Scientist: An arginine in a loop of this target, an enoyl-CoA hydratase from Pseudomonadota, draws three residues of our starting nanobody. What else holds the two together? Here are both chains, numbered sequentially.

Target sequence: MEFAKYETIRFERRDRVLTVIFNQPEKLNSFIERSHTELSTVFSDVAEDPESDIIVVTGSGRAFSAGGDILGMQRLRDTPVEFYKGIREAKKVVYSLLDCDKPVVAKVNGDAIGLGATVALFCDVVIATEEARLADPHNNVGLIAGDGGQIIWPQLIGYARAKHHLFTGEKINGKRAAEIGLIHAAVPAAELDAAVDAYVDRLSRLPAQSLRWTKATVNIPLKQLAHALMDVGMSYEGLASMTTADHGEAIKAFAEKRQPKFVGR

Starting nanobody: QVKLEESGGGLVQAGGSLRLSCAASGSISNIKVMGWFRQAPGKEREFVADIDLDEGSTYYADSVKGRFTIYRDNYKNTVYLQMNSLKPEDTAVYYCNAFESLQHKGYWGQGTQVTVSS

Computed backbone of the complex, before any changes:
């Protein structure tokens, strides 16, 4: 399979396992510009790879992914064509993860924030280090988790817990995330590689076509929900939230390293 | 605009030590992480170590764990890489890197040569 077009993502093969590695550790594997575009196509491409049956997703360096450029998105409201392209890419990220019929195991090696958390949580099985932190901090900067967090957090942990995290942006570490069902399991950092390898080896001993059809059928209601909610979520995040004074204040306060003073408009 | 200036490279015998430094200047208030990458001739640039300037946490590549230590000064505008038990395979140009969190931009220094002779 041809992956040479990917500049921000690295690929490793072991037997019929393909590992997708976010490979801009100097940017904490942020999804901006080229890496956001590559994220929007990678899961469609690995789904079509004839040499793999199981996908692993992980980050290089200290983080899984710091997510998208939520603090810099204000400039996009003055360039609606660029904003619309971003919406299309954001939708493709979620849709392609759900449409990939191969099992996708997220190996959460470190912090997964915003779109980073969304990518991890839309994977089929999530194994994290106990210390890795997941969060969706959109609301802390006057945005909402309209790029998929609003869909996946409630599906995994119910509305009460999901609203807490989406309102406050509170980080949850892997140990607690596993306890409440946000992720499948958490292990000490030194054991992460072995834990993921053991899980993937277990899947490799199962009939590949049955795994694919199990995922495809289990995902049908989640795909229907995603198609119902992504345009509304991105509209509230982009067109509504980015035009508020409070989003502008959040950006300014972050740049000035001070507490923001929100006014509710 | 962030400028990064590395220093401290040089020639050292195997088993020896060097300390690299990287001073950041310019618009540095939003620098969240600083660290080091290296590139040997004919190879890709690889991650070495970094430090979060707010939380103080450090992260190391497996190839340097236990031998290299990254730390920062009190003003958070300079980071150091203490390199002990150097091996010939540590020979590379070492680049300072800084991640600016407001615009999600990475900045690079010019590089400093480290050469470890056997």
């Amino acid at each position: 399979m041809e992956f040479a077009k990917y500049e921000t993502i690295r690929f490793e093969r072991r037997d019929r396992v393909l590992t997708v590695i976010f490979n801009q550790p100097e940017k904490l594997n942020s999804f901006i510009e080229r890496s956001h575009t590559e994220l929007s196509t990678v899961f469609s491409d690995v789904a079509e790879d004839p040499e793999s049956d199981i996908i692993v997703v992980t980050g290089s360096g200290r983080a899984f992914s710091a997510g998208g450029d939520i603090l810099g998105m204000q400039r996009l409201r003055d360039t609606p064509v660029e904003f619309y392209k971003g919406i299309r890419e954001a939708k493709k990220v979620v849709y392609s993860l759900l449409d990939c019929d191969k099992p996708v195991v997220a190996k959460v090696n470190g912090d997964a924030i915003g779109l980073g958390a969304t990518v991890a949580l839309f994977c089929d099985v999530v194994i994290a280090t106990e210390e890795a932190r997941l969060a969706d901090p959109h609301n802390n900067v006057g945005l909402i988790a309209g790029d998929g967090g609003q869909i996946i957090w409630p599906q995994l942990i119910g509305y009460a817990r999901a609203k807490h995290h989406l309102f406050t942006g509170e980080k949850i570490n892997g140990k607690r995330a596993a306890e409440i069902g946000l992720i499948h399991a958490a292990v000490p950092a030194a054991e992460l590689d072995a834990a993921v390898d053991a899980y993937v080896d277990r899947l490799s001993r199962l009939p590949a076509q049955s795994l694919r059809w199990t995922k495809a059928t289990v995902n049908i209601p989640l795909k229907q929900l995603a198609h119902a909610l992504m345009d509304v979520g991105m509209s509230y995040e982009g067109l509504a939230s980015m035009t508020t004074a409070d989003h502008g204040e959040a950006i300014k306060a972050f740049a000035e390293k001070r507490q923001p003073k929100f006014v509710g408009r | 605009q962030v400028k990064l200036e590395e220093s401290g490279g040089g020639l050292v015998q195997a088993g020896g030590s060097l300390r690299l430094s990287c001073a950041a200047s310019g618009s540095i208030s939003n620098i969240k992480v600083m660290g080091w990458f290296r590139q040997a001739p004919g190879k890709e640039r690889e991650f070495v170590a970094d430090i979060d300037l707010d939380e103080g946490s450090t992260y190391y590549a497996d190839s340097v764990k236990g031998r290299f230590t990254i730390y920062r000064d009190n003003y958070k505008n300079t980071v150091y890489l203490q390199m002990n038990s150097l091996k010939p395979e540590d020979t590379a140009v070492y680049y300072c890197n800084a991640f600016e969190s407001l615009q999600h931009k990475g900045y690079w220094g010019q590089g400093t040569q480290v050469t470890v002779s056997s």

Colleague: That arginine is the target's Arg62. The nanobody's Asp50 forms a salt bridge with it, Ser57 hydrogen-bonds to it through both backbone and side chain, and Tyr59 packs against it and Gly61, with a side-chain hydrogen bond to Gly61's backbone. All three are in CDR2, where Glu55 also pairs with the target's Arg133. In CDR3, Phe99 covers Lys27 and Leu28, Leu102 sits against Leu71, Phe254 and Ala255, and His104 hydrogen-bonds to Ser30. Framework residues Phe37 and Trp108 rest near Glu26. All of this, structures and outcomes alike, is computed; nothing has been measured at the bench.

Scientist: The first variant has leucine in place of Ser29 in CDR1, glutamine in place of Asp52 in CDR2 and tyrosine in place of Leu102 in CDR3. How does it do?

Colleague: Predicted affinity falls sharply, so the starting design remains the incumbent. Leu29 keeps Ser29's backbone hydrogen bond to the target's Lys257, and Gln52 only grazes Arg62, as Asp52 did. Tyr102 even adds Ile251 to Leu102's contacts, and Asn30 gains a hydrogen bond to Ala255's backbone. But Glu55 loses its salt bridge with Arg133 and Ser57 its side-chain bond to Arg62. Those polar losses may contribute; the three changes can't be separated.

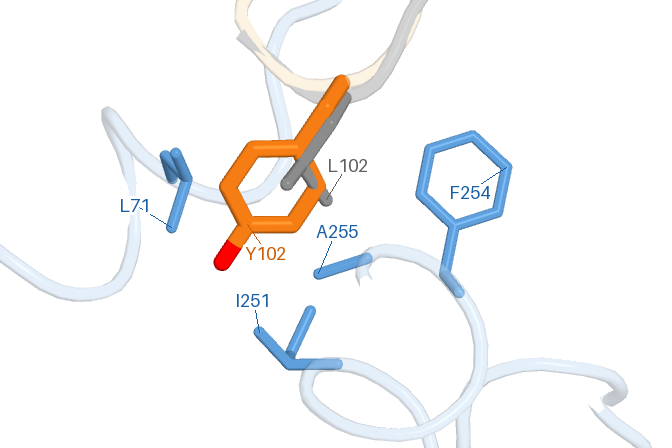
Tyrosine in place of Leu102, with the old side chain gray, the new one orange and the target's Leu71, Ile251, Phe254 and Ala255 blue. These views use one predicted model apiece and draw its polar contacts as dashes; the text counts only contacts that most of the models share.

Scientist: Now arginine in place of Ser29, together with glutamate in place of Ser101 in CDR3.

Colleague: Predicted affinity rises, and this variant becomes the incumbent. Ser29 offered only its backbone bond to Lys257. Arg29 keeps that, packs against Lys257 and adds a side-chain hydrogen bond to Glu256's backbone. Ser101 merely brushed Leu71 and Phe254, while Glu101 packs on Phe254. Both new side chains are larger, which probably helps them reach the target, but the gain belongs to the pair.

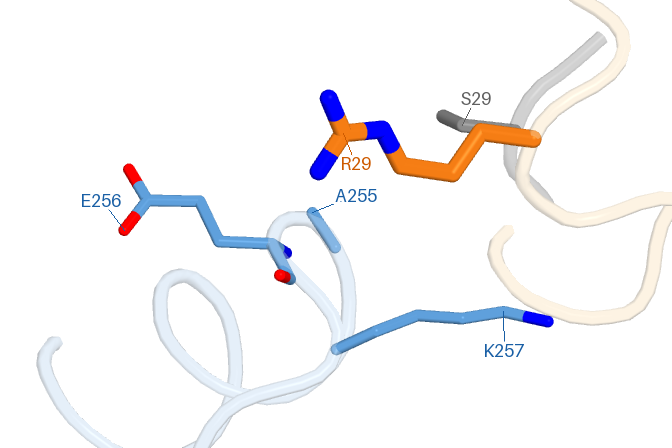
Arginine in place of Ser29, beside the target's Ala255, Glu256 and Lys257.

Scientist: What about tryptophan in place of Arg29, with a second tryptophan in place of Ser57?

Colleague: Predicted affinity drops a long way, and the incumbent stays. It had Arg29 on Glu256 and Lys257, and Ser57 hydrogen-bonded twice to Arg62. For the variant, the model can't place the nanobody with confidence, so there are no new contacts to interpret. Tryptophan is far bulkier than serine, which may be hard to fit at 57, but nothing here tells the two changes apart.

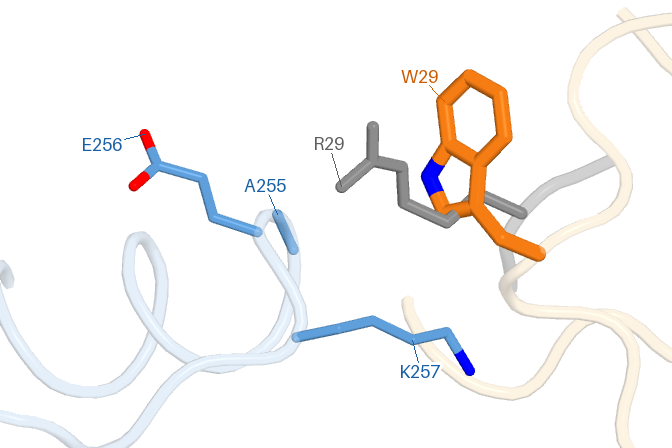
Tryptophan in place of Arg29, with the target's Ala255, Glu256 and Lys257.

Scientist: Next is a single change in CDR2: leucine in place of Asp52.

Colleague: Predicted affinity rises again, and Leu52 joins the incumbent. Asp52 made only slight contact with the target's Arg62; Leu52 packs against it. Elsewhere, His104 trades its hydrogen bond to Ser30 for one to Asp69, and Phe99 loses Leu28. Losing a negative charge beside an arginine might sound costly, but Asp50 still supplies one. The likely benefit is leucine's nonpolar surface lying against the arginine side chain.

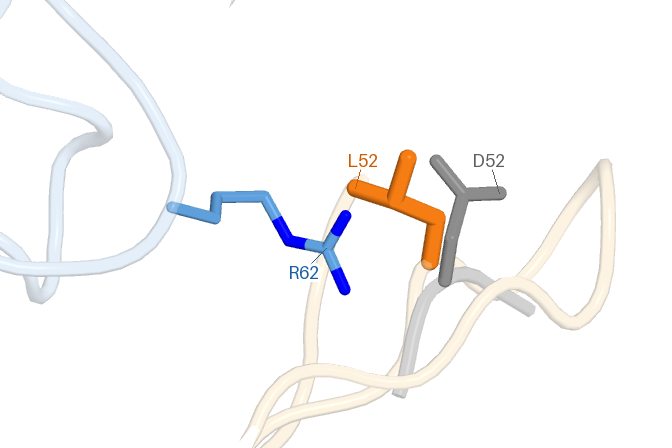
Leucine in place of Asp52, next to the target's Arg62.

Scientist: And glutamate in place of Asp54, also in CDR2?

Colleague: Predicted affinity is essentially unchanged, so the incumbent keeps Asp54. Either residue forms a salt bridge with the target's Lys257, which fits their shared negative charge. Glu55 loses its pairing with Arg133 in this variant, yet the prediction hardly moves.

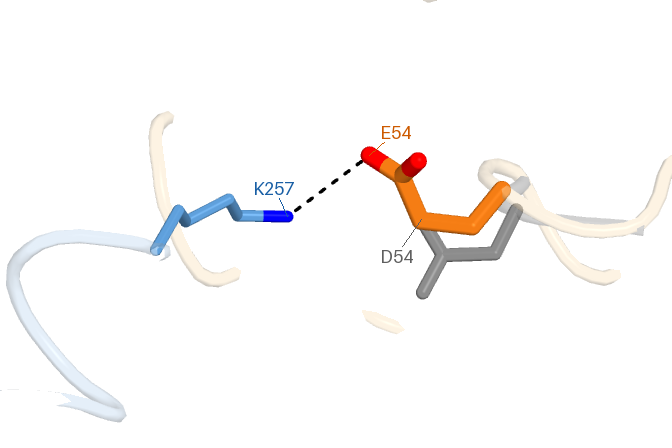
Glutamate in place of Asp54, facing the target's Lys257.

Scientist: Then three changes in CDR3: tyrosine in place of Phe99, aspartate in place of Glu100 and threonine in place of Gln103.

Colleague: Predicted affinity goes up, and all three changes carry forward in the new incumbent. Phe99 packed on the target's Lys27. Tyr99 does too, and adds a hydrogen bond to Ser30, which phenylalanine, lacking a hydroxyl, could not make. Positions 100 and 103 have no steady target contact before or after. Tyr99 is therefore the visible candidate for the gain, though the other two changes can't be ruled out.

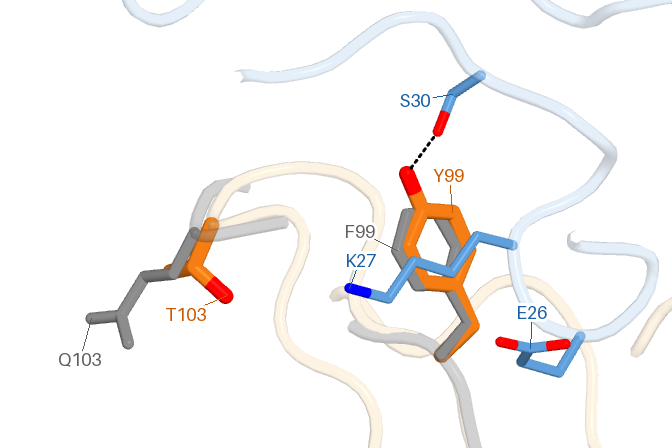
Tyrosine in place of Phe99 and threonine in place of Gln103, near the target's Glu26, Lys27 and Ser30.

Scientist: Suppose we put aspartate in place of Arg29, glutamine in place of Glu55 and glutamate in place of Gly106 in CDR3.

Colleague: Predicted affinity falls heavily; the incumbent stands. Asp29 keeps the backbone bond to Lys257 but loses Arg29's packing on Glu256 and Lys257. Gln55 only touches Arg133, without Glu55's salt bridge. Gly106 barely met Lys27, whereas Glu106 packs on Lys27 and Glu26, bringing like charges together. Asp54 also loses Lys257, while Tyr99 gains packing on Glu26. Unfavorable charge is a reasonable suspect, but the blame can't be divided.

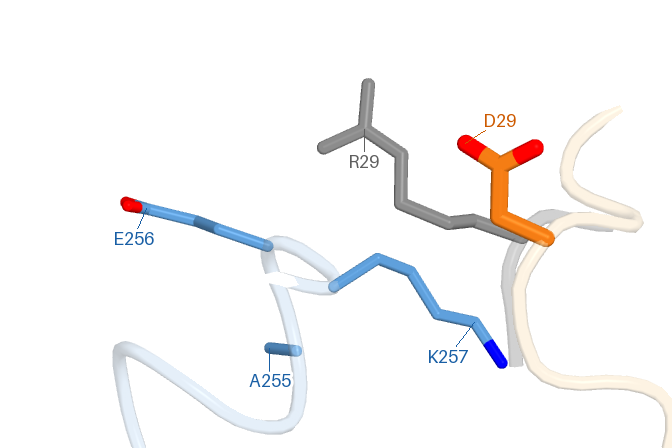
Aspartate in place of Arg29, with the target's Ala255, Glu256 and Lys257.

Scientist: Back in CDR2, threonine in place of Ser57 and glutamate in place of Tyr59.

Colleague: A large fall in predicted affinity, so neither change is kept. Thr57 retains the backbone hydrogen bond to Arg62 but not Ser57's side-chain one. Glu59 still packs on Arg62, but Tyr59's packing on Gly61 and hydrogen bond to its backbone are gone. Tyr99 also gives up Ser30 for packing on Glu26. Glutamate's charge might have suited Arg62, but it apparently doesn't replace what the aromatic tyrosine offered.

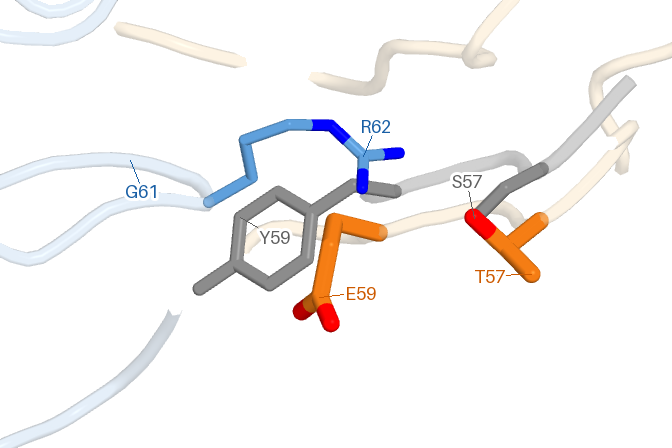
Glutamate in place of Tyr59 and threonine in place of Ser57, around the target's Gly61 and Arg62.

Scientist: The following variant has valine in place of Ser57, phenylalanine in place of Tyr99 and aspartate in place of Glu101.

Colleague: Predicted affinity falls far below the incumbent, which is retained. Val57 keeps only the backbone bond to Arg62. Phe99 stays on Lys27 and gains Leu28, but loses the hydrogen bond to Ser30. Asp101 packs on Phe254 just as Glu101 did. Farther off, Asn97 gains Glu26, but Arg29's packing on Lys257 and the salt bridges of Asp54 and Glu55 disappear. Valine and phenylalanine both lack a hydroxyl, which probably matters, though the effects are mixed.

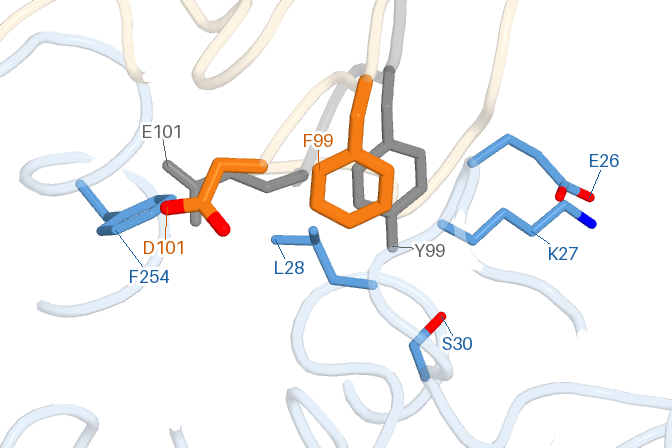
Phenylalanine in place of Tyr99 and aspartate in place of Glu101, near the target's Glu26, Lys27, Leu28, Ser30 and Phe254.

Scientist: How about leucine in place of Glu101 with tyrosine in place of His104?

Colleague: Predicted affinity is much lower, and the incumbent holds. Leu101 packs on the target's Phe254 as Glu101 does. His104 packs on Ile32 and Asp69 and hydrogen-bonds to Asp69; Tyr104 keeps the packing and adds Leu71, but loses that bond. The missing bond may count, yet these contacts alone don't account for so large a drop.

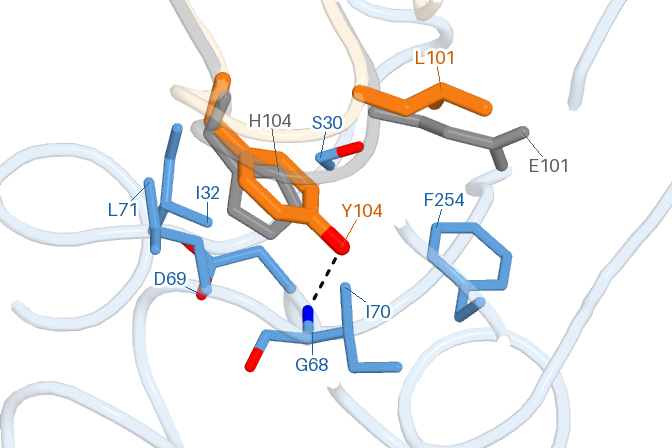
Tyrosine in place of His104 and leucine in place of Glu101, near the target's Ser30, Ile32, Gly68, Asp69, Ile70, Leu71 and Phe254.

Scientist: One change by itself now: lysine in place of Leu52.

Colleague: Predicted affinity falls steeply, and Leu52 stays in the incumbent. Lys52 still packs on Arg62, but it puts a positive charge close to both Arg62 and Arg133. Asp54 and Glu55 lose their salt bridges, and Lys32 loses Leu28, while Asn97 gains Glu26 and Tyr99 gains Leu28. As this is the only change, the fall belongs to it, and repulsion between like charges is the likely reason.

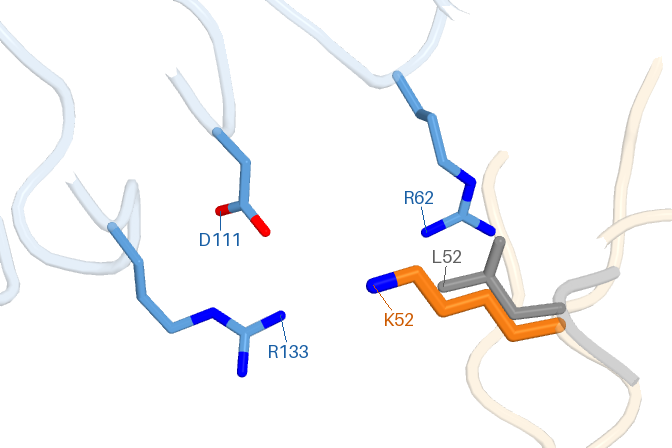
Lysine in place of Leu52, with the target's Arg62, Asp111 and Arg133.

Scientist: Another lone change: proline in place of Tyr99.

Colleague: Predicted affinity falls by a wide margin, so Tyr99 remains. Pro99 packs on Leu28 but loses both Lys27 and the hydrogen bond to Ser30. Lys32 and Val33 come away from Leu28, and Asp54 from Lys257, though His104 gains packing on Ser30. Proline has neither tyrosine's aromatic ring nor its hydroxyl, a plausible cause of the direct losses.

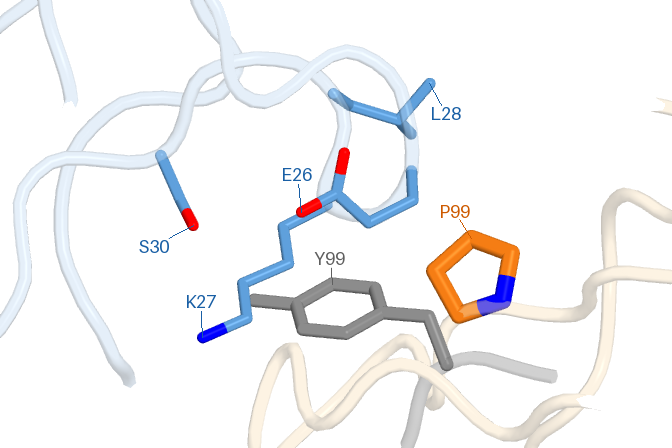
Proline in place of Tyr99, near the target's Glu26, Lys27, Leu28 and Ser30.

Scientist: Consider glycine in place of Tyr59 and phenylalanine in place of Leu102.

Colleague: Predicted affinity declines strongly, and the incumbent is untouched. Gly59 hardly meets Arg62, and everything Tyr59 did at Gly61 is lost, as expected without a side chain. Phe102 exchanges Leu71 for Ile251 while keeping Phe254 and Ala255. The clearer loss is at 59, but the variant doesn't isolate it.

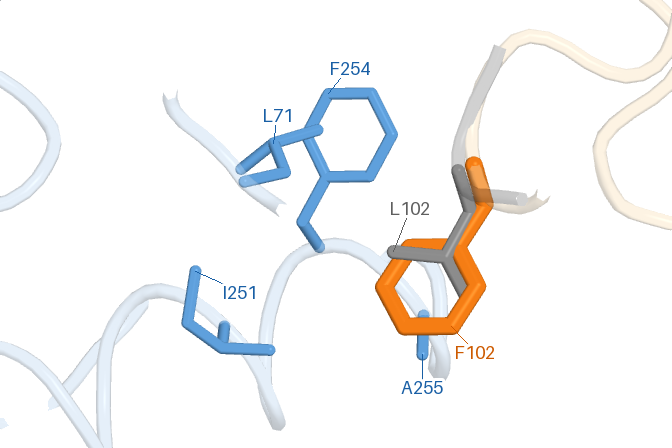
Phenylalanine in place of Leu102, against the target's Leu71, Ile251, Phe254 and Ala255.

Scientist: And serine in place of Asn30 in CDR1, plus leucine in place of Tyr99?

Colleague: Predicted affinity falls markedly; the incumbent survives. Asn30's side chain hydrogen-bonds to the backbone of the target's Ala255, whereas the nanobody's new Ser30 makes no steady contact, perhaps because it is shorter. Leu99 packs on Lys27 and Leu28 but can't hydrogen-bond to the target's own Ser30. Arg29 also loses Lys257, and Val33 loses Leu28. Either change could be responsible.

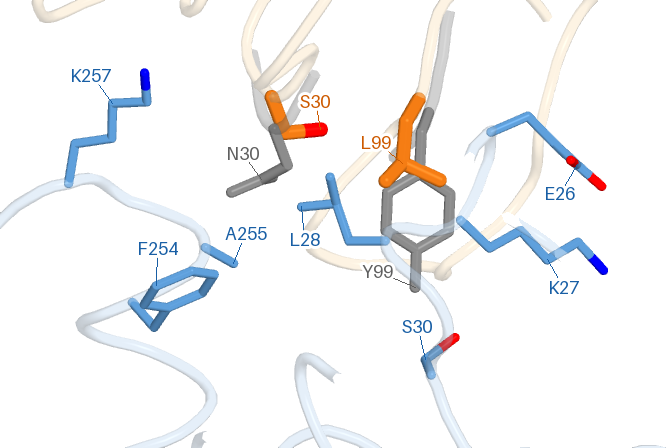
Leucine in place of Tyr99 and serine in place of Asn30, near the target's Glu26, Lys27, Leu28, Ser30, Phe254, Ala255 and Lys257.

Scientist: What of arginine in place of Asn30, glutamate in place of Asp50 and arginine in place of Ser57?

Colleague: Predicted affinity plunges, and none of the three is adopted. The incumbent has Asn30 on Ala255, and Asp50 and Ser57 on Arg62. The variant's placement is too uncertain to read any replacement contacts. An arginine at 57 would bring positive charge toward Arg62, a possible problem, but the changes came together.

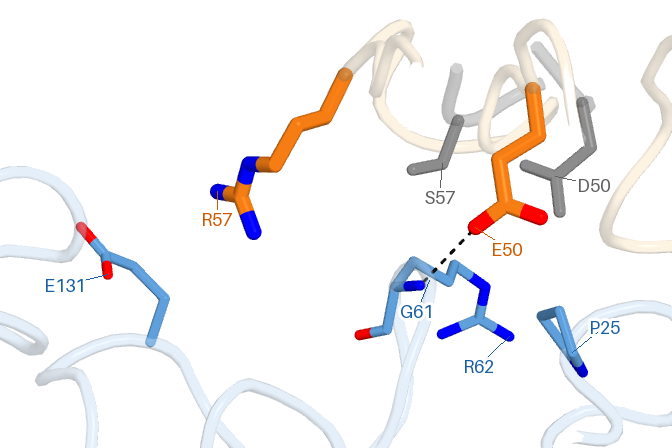
Glutamate in place of Asp50 and arginine in place of Ser57, near the target's Pro25, Gly61, Arg62 and Glu131.

Scientist: Then glutamine in place of Glu55, tyrosine in place of Ser57 and tyrosine in place of Glu101.

Colleague: Predicted affinity again falls far, and the incumbent is unchanged. There, Glu55 pairs with Arg133, Ser57 bonds to Arg62 and Glu101 packs on Phe254. This variant has no reliable placement either, so its contacts can't explain the result. Glutamine does lack the charge for Glu55's salt bridge, but that is only one possible factor.

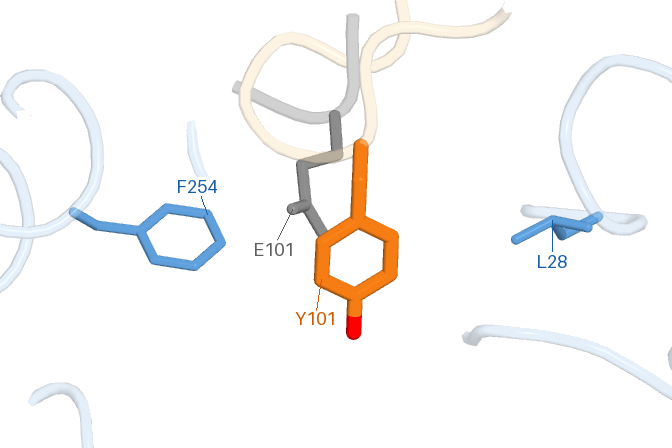
Tyrosine in place of Glu101, near the target's Leu28 and Phe254.

Scientist: So which design finishes on top?

Colleague: The one combining Arg29, Leu52, Tyr99, Asp100, Glu101 and Thr103. Its predicted affinity is far above the starting design's.

Final nanobody: QVKLEESGGGLVQAGGSLRLSCAASGSIRNIKVMGWFRQAPGKEREFVADILLDEGSTYYADSVKGRFTIYRDNYKNTVYLQMNSLKPEDTAVYYCNAYDELTHKGYWGQGTQVTVSS

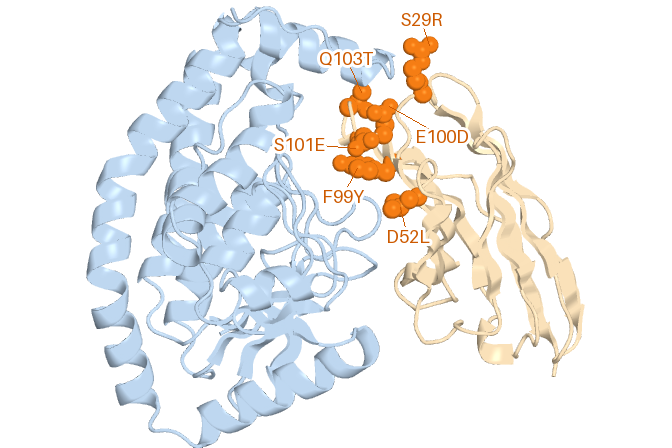
The whole final complex, with the target pale blue, the nanobody pale orange and side chains that differ from the start as orange spheres.

Scientist: What does this target want from a binder, then?

Colleague: Around Arg62, the predictions favor an acid at 50, a small serine at 57 and a tyrosine at 59. Every replacement tried there came with a large fall, but always in company, so the evidence is suggestive. Position 52 is clearer: leucine alone helps and lysine alone hurts, so it favors nonpolar packing and no added positive charge.

Scientist: And the rest of the surface?

Colleague: Position 99 favors tyrosine, which covers Lys27 and bonds to Ser30; proline alone is costly, and phenylalanine and leucine appear only in mixed variants that fall. Near Lys257, an acid of either length serves at 54, and arginine looks useful at 29. The predictions also lean toward asparagine at 30 for Ala255's backbone, leucine at 102 for the nonpolar patch around Phe254, and histidine at 104 for Asp69, each tested only alongside other changes. Glu101 is harder to explain, since aspartate and leucine keep its packing in variants that fall. Glu55's salt bridge is uncertain too: it vanished once without cost. What to avoid is extra positive charge facing Arg62 and Arg133, and probably negative charge beside Glu26.